The target is an Sm ribonucleoprotein from Thermoprotei.

Target sequence: MQESYLSASVQLMSVKTPLELLSKLKEMGVEVAVKLKDGSEYRGVVEEIDLAMNMILDKAIQVSEDGTPLVNYGRIFIRGSNIMYVAVQGDKVII

Starting binder sequence: PSFEERVKELFEEWKKTKDAKLYAEKVKEMFSDEEIADFMFNRGHFYAAPEFLDYALEDFLEDTFKAFAQ

Predicted structure:
Amino acid sequence: MQESYLSASVQLMSVKTPLELLSKLKEMGVEVAVKLKDGSEYRGVVEEIDLAMNMILDKAIQVSEDGTPLVNYGRIFIRGSNIMYVAVQGDKVII
Amino acid sequence: PSFEERVKELFEEWKKTKDAKLYAEKVKEMFSDEEIADFMFNRGHFYAAPEFLDYALEDFLEDTFKAFAQ
Repeated sequence: MQESYLSASVQLMSVKTPLELLSKLKEMGVEVAVKLKDGSEYRGVVEEIDLAMNMILDKAIQVSEDGTPLVNYGRIFIRGSNIMYVAVQGDKVII
Repeated sequence: PSFEERVKELFEEWKKTKDAKLYAEKVKEMFSDEEIADFMFNRGHFYAAPEFLDYALEDFLEDTFKAFAQ
């Protein structure tokens, strides 16, 4: 049976750990914002993530704090130890 | 009040100040870190380690308030 359309908001809302996040984001291909410890922010689509939160983003762009695109990198690798948090972007359910 | 109700109350105050950091402290006064983490994960915000909860919460509130304002 394929769950091609479990509501993304329902599955994301039940996720408790970064590893559960990985499996759901990878399946859905949603765009995320990744905030790093040095204050930089990257937006893109999660292609791969491992148990240490090491991450490959497709269509990755570096953005300023107000979301203005600064640099288009395409496909990048982010070391999990540099990550502060990950936020799903797009049509989020608000409350 | 529920988490959602509290955030909506804080939105009305935020419209005057536009400073989400101010309201992250108010949220932590009422809800435990685990409750906050649960709500944020359900809304697509995921911190990588407990020490980053405050940064994630500030970003979450700013995103939420901006969405309410649209």

All structures and outcomes here are computed predictions, untested by experiment.

Consider Y47E. Does it raise, lower, or preserve predicted binding to the target?

It lowers it sharply. Tyr47, on the binder's strand, only grazes target Met84 and Tyr85, yet with glutamate there the binder has no reliable placement. Such light contacts explain little, though a charge may be unwelcome beside these largely nonpolar side chains.

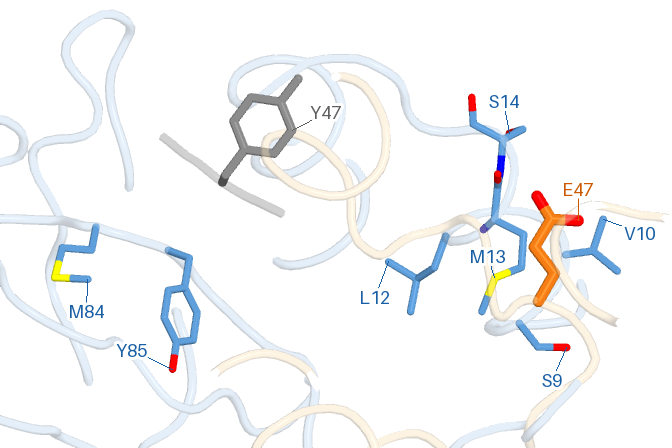
Y47E overlaid on the earlier pose near target Met84 and Tyr85, with the old side chain gray, the new one orange and target residues blue. Dashes in these pictures mark polar contacts in a single prediction; a bond that most other predictions lack is treated as absent in the text.

Do N42G, R43Y and F52D together make this a better binder?

No, a worse one is predicted. Binder position 42 loses its backbone hydrogen bond to target Met13, and position 43 trades Met13 for Ile95 while keeping Val93. Binder Asp52 still meets target Met84 but loses the phenylalanine's contact with Lys37. Reduced packing is a plausible cause, though no single replacement can be blamed.

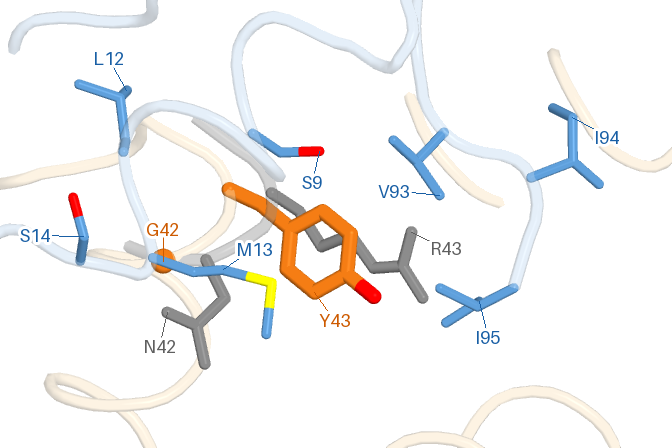
R43Y and N42G near target Met13, Val93 and Ile95.

Would the A48L variant hurt the binder's modelled grip on the target?

Yes, it is expected to weaken binding greatly. Ala48, in a binder loop, forms a backbone hydrogen bond with target Met84, whereas the leucine variant yields no convincing complex. The larger side chain probably keeps the backbones apart.

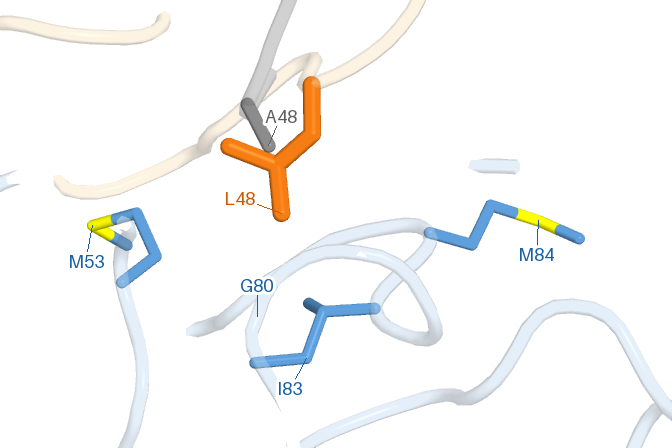
A48L among target Met53, Gly80, Ile83 and Met84.

Is F68Y a neutral change as far as predicted binding goes?

No, it is highly detrimental. Phe68, on the binder's last helix, rests against target Ile95, and with tyrosine the docking becomes uncertain. The only addition is a hydroxyl, which may be hard to accommodate in nonpolar surroundings.

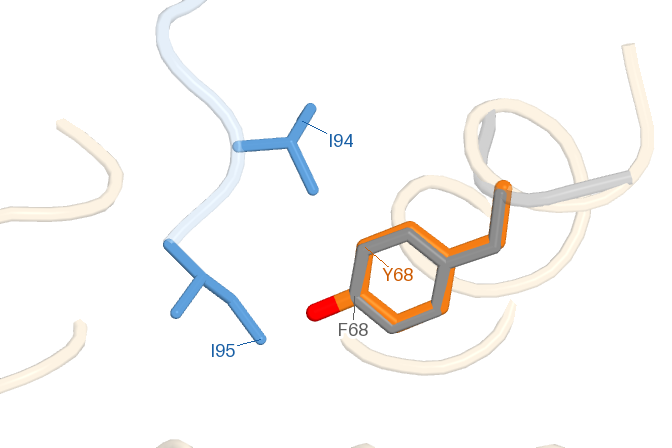
F68Y overlaid on the earlier pose, beside target Ile94 and Ile95.

Could you assess whether F68L makes this a better or a worse binder?

A much worse binder, by prediction. Leucine is still hydrophobic, but the arrangement that sets binder Phe68 against target Ile95 is no longer dependable. Taken with the tyrosine result, this suggests that both the ring's shape and its nonpolar character matter.

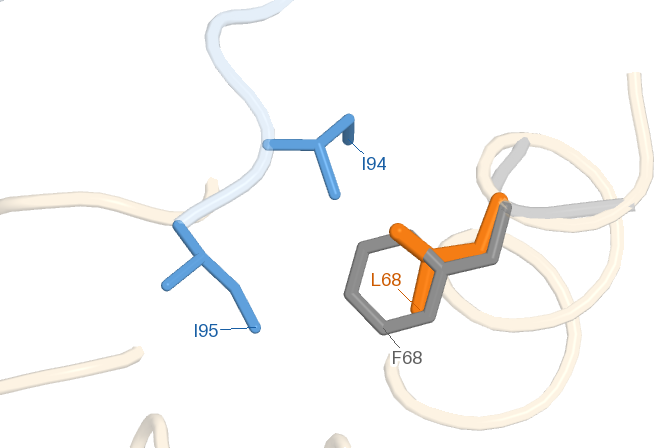
F68L superimposed on the earlier pose, with target Ile94 and Ile95.

Consider K8R, F41S and H45F together. Do they raise, lower, or preserve predicted binding?

They lower it. Binder positions 8 and 41 let go of target Ile95 and Val15, respectively. Binder Phe45 keeps the histidine's contact with target Ala87 and adds Tyr85, while binder Phe46 reaches target Leu12. However, binder Asn42 loses its backbone bond to target Met13, and binder Tyr55 leaves target Tyr85. The losses appear to outweigh the gains, with each replacement's share unknown.

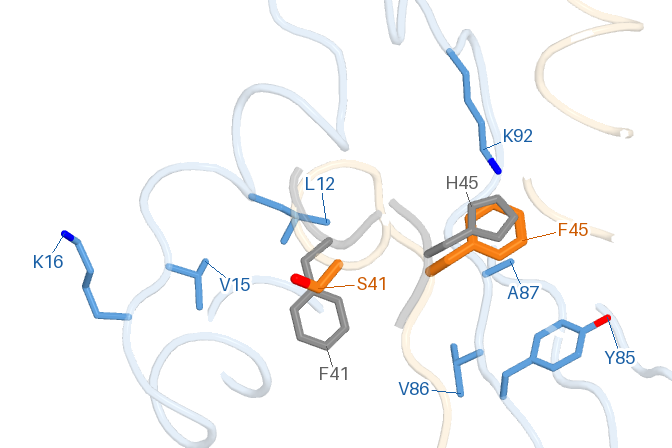
H45F and F41S near target Val15, Tyr85 and Ala87.

Does combining Y47F, F52E and A56S make a better binder?

No, the modelled binder is far worse, with no settled position on the target. In the current lead, Tyr47 brushes target Met84 and Tyr85, while binder Phe52 covers target Lys37 and Met84 and binder Ala56 meets target Tyr85. Making that helix face more polar may spoil its packing, but the three effects cannot be separated.

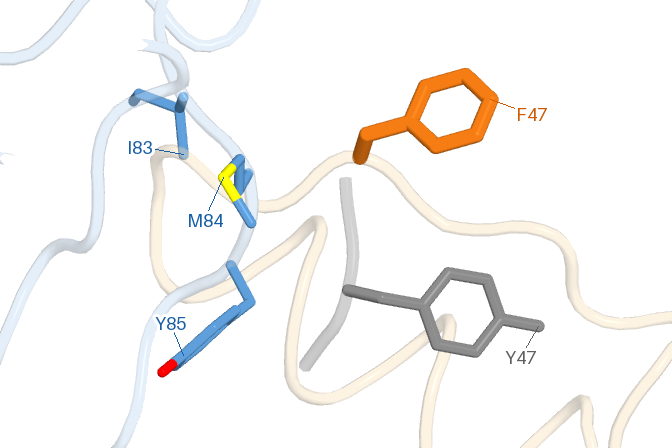
Y47F overlaid on the earlier pose, beside target Ile83, Met84 and Tyr85.

Would the R43F variant hurt the binder's predicted grip?

Yes, severely. Arg43, on the binder's third helix, lies against target Met13 and Val93. Those nonpolar neighbours might seem to suit phenylalanine, yet no trustworthy complex emerges, and the contacts do not explain why.

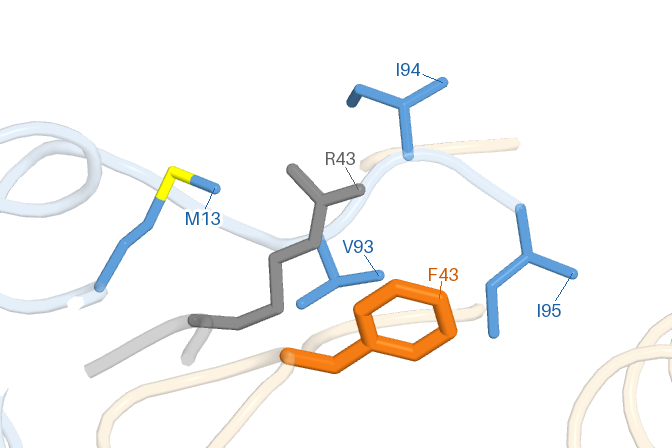
R43F near target Met13, Val93, Ile94 and Ile95.

Is N42F neutral for computed binding?

No, it is very damaging. Binder Asn42 nestles against target Met13 and shares a backbone hydrogen bond with it, while the variant has no clear binding position. A bulky ring may not fit where the chains approach so closely.

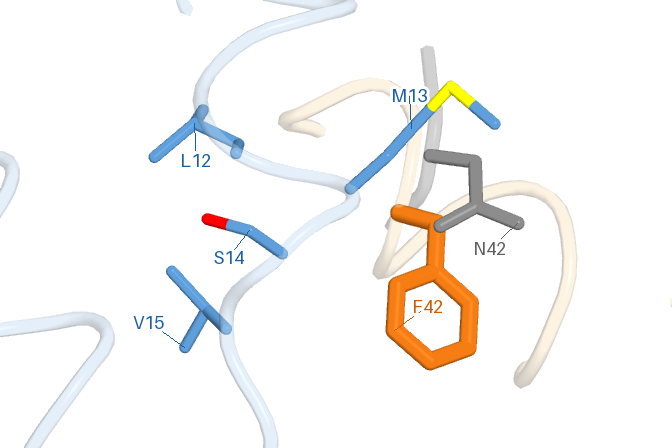
N42F beside target Leu12, Met13, Ser14 and Val15.

Can you judge whether E4V, Y47E and F68I give a better or a worse binder?

A far worse one is expected, and it cannot be placed reliably. Binder Glu4 and Phe68 both touch target Ile95 in the current lead, and binder Tyr47 skims target Met84 and Tyr85. Y47E is harmful alone, as are both earlier replacements of Phe68, so several causes are possible.

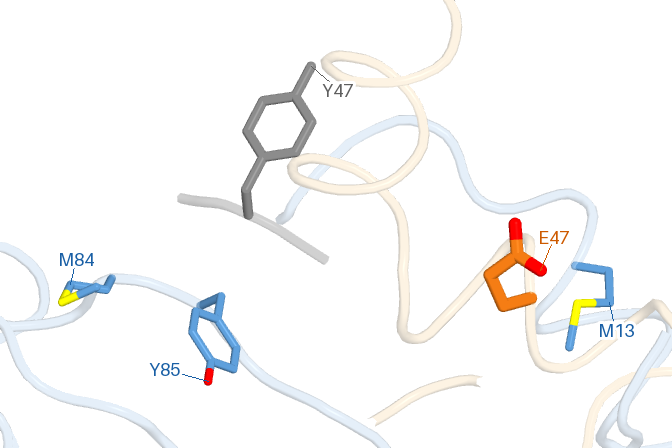
Y47E superimposed on the earlier pose, near target Met13, Met84 and Tyr85.

Consider F41L. Does it raise, lower, or preserve predicted binding?

It raises it, and this variant becomes the current lead. On the binder's third helix, Phe41 contacts target Val15, whereas leucine settles against Thr17, Pro18 and Leu21. Its branched shape may fit this patch better.

The strand pairing also changes: binder His45 takes over from Gly44 in bonding to the backbone of target Val88, and binder Phe46 gains target Tyr85 and Ala87. Binder Asn42 gives up its backbone bond to target Met13.

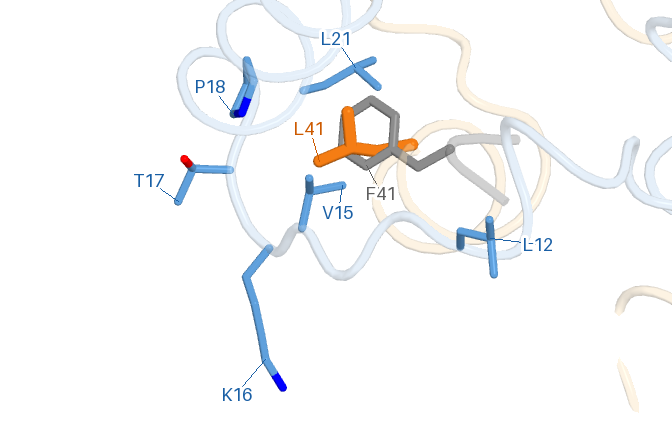
F41L among target Val15, Thr17, Pro18 and Leu21.

Does adding R43Y, A56I and A67G make the current lead a better binder?

No, a much worse one is predicted, without a credible docking arrangement. Beforehand, binder Arg43 grazes target Ile94, binder Ala56 sits against target Tyr85, and binder Ala67 makes no lasting contact. Isoleucine could crowd the tyrosine and glycine could loosen the helix, but none of these replacements is tried alone.

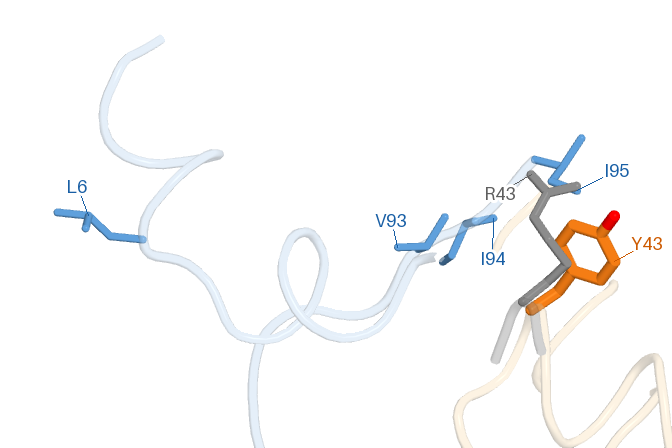
R43Y near target Leu6, Val93, Ile94 and Ile95.

Would the Y47A variant hurt the current lead's modelled grip?

No, it would improve it, and Y47A is carried forward with F41L. In the F41L design, Tyr47 contacts target Pro18 and Met53 and bonds to the backbone of Val86. Alanine only brushes target Met84 and Tyr85, but the binder shifts: its Gly44 regains the bond to target Val88, and its Leu41 adds target Val15 and Lys16. A small, uncharged residue may let the strand seat better, which would also fit glutamate's poor showing.

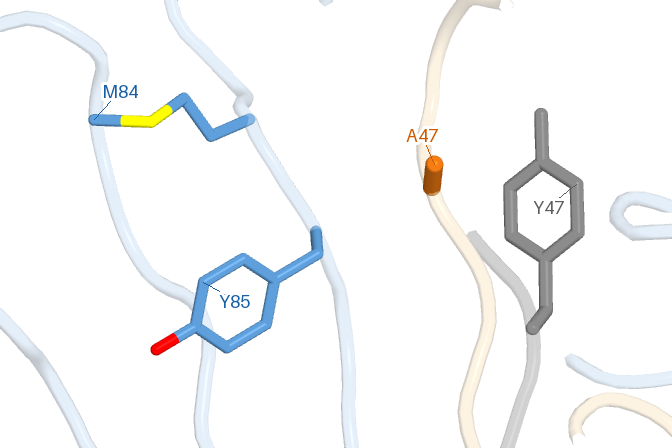
Y47A beside target Met84 and Tyr85, with the old binder overlaid on the new pose.

Is D59R a neutral change for predicted binding?

No, it is strongly detrimental. Asp59, on the binder's last helix, leans on target Tyr85 and hydrogen-bonds to it. With arginine, the binder shifts and this position has no stable partner. Losing the tyrosine contact may contribute to the decline.

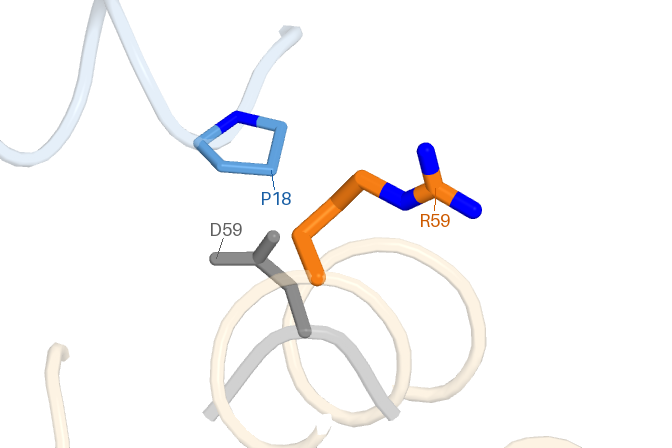
D59R with target Pro18, the old binder overlaid on the new pose.

Could you assess whether E4K, R6A and Y55E make a better or a worse binder?

Neither; predicted binding stays comparable, and the current lead is unchanged. Binder position 4, previously free of the target, now touches Ile95 and bonds to its backbone, while binder position 6 stays clear. Binder Glu55 meets target Met84 and Tyr85, as the tyrosine does. The effects may be small or may cancel.

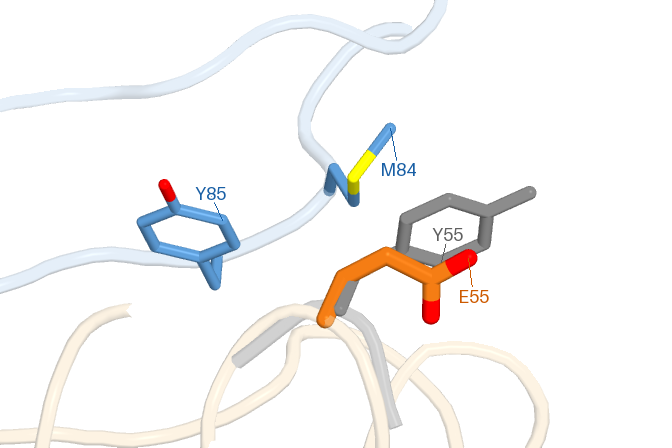
Y55E against target Met84 and Tyr85.

Consider E4K, R6A and D59R together. Do they raise, lower, or preserve predicted binding?

They raise it greatly, and all three join the current lead. Like the aspartate, binder Arg59 touches and hydrogen-bonds to target Tyr85. It also forms a salt bridge with target Glu41, bonds to Gln89 and lies against Ala87, despite the nearby positive charge of the target's own Arg43. Binder Asn42 gains a hydrogen bond to the backbone of target Leu12.

Binder positions 4 and 6 have no steady target contact before or after. Since D59R alone is harmful, the benefit appears to depend on the combination. The first-helix replacements may favor a pose in which arginine reaches its partners, but the contacts do not show how.

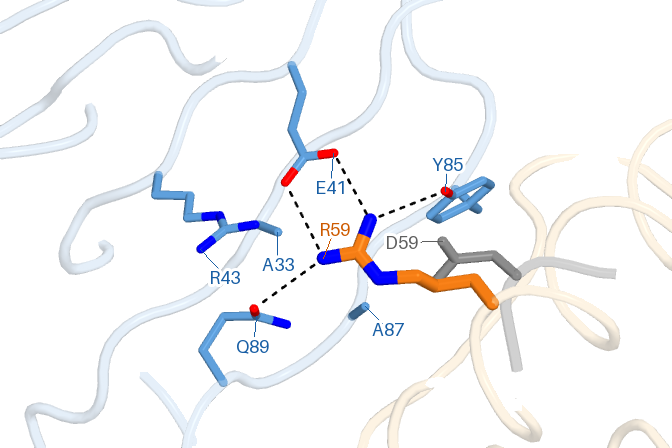
D59R among target Glu41, Arg43, Tyr85, Ala87 and Gln89.

Do R43D, G44L and A56L make this a better binder?

No, a far worse one is computed, with its placement uncertain. In the current lead, Arg43 touches the target only lightly, Gly44 bonds to the backbone of target Val88, and binder Ala56 abuts target Tyr85. Leucines may overcrowd the two small sites, although the charge reversal could also contribute.

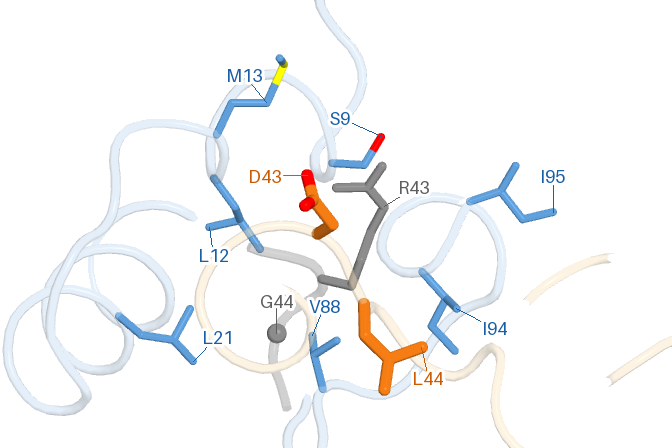
G44L and R43D overlaid on the earlier pose, near target Leu12, Val88 and Ile94.

The best design overall carries E4K, R6A, F41L, Y47A and D59R. It has a confidently modelled interface and is predicted to bind far better than the starting binder.

Final sequence: PSFKEAVKELFEEWKKTKDAKLYAEKVKEMFSDEEIADFMLNRGHFAAAPEFLDYALERFLEDTFKAFAQ

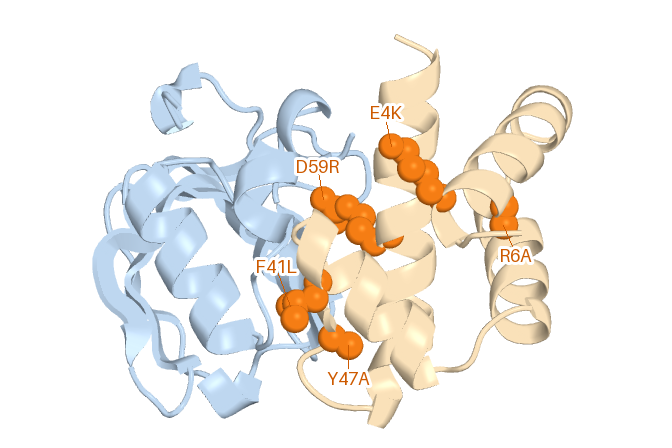
The final complex, with the target pale blue, the binder pale orange and side chains that differ from the start as orange spheres.

What does this target want from a binder?

The predictions favor backbone pairing supported by nonpolar packing. Binder Gly44, Phe46 and Ala48 hydrogen-bond to target Val88, Val86 and Met84, respectively. Binder Leu41 and Phe46 cover the hydrophobic patch around target Pro18 and Leu21, while the polar side chain of binder Asn42 reaches the target backbone at Leu12 and Val15. Alanine is the preferred residue among those tried at binder positions 47 and 48.

On the binder's last helix, Phe52, Tyr55 and the small Ala56 cover target Met84 and Tyr85, and binder Phe68 meets target Ile95. Arginine at binder position 59 engages target Glu41, Tyr85 and Gln89, but is favored only in the variant that also carries E4K and R6A.

The predictions disfavor added bulk at binder positions 42 and 48, phenylalanine at 43, glutamate at 47, and tyrosine or leucine at 68. Larger residues at 44 and 56 and acidic ones at 52 also look risky, though that evidence comes only from combined replacements.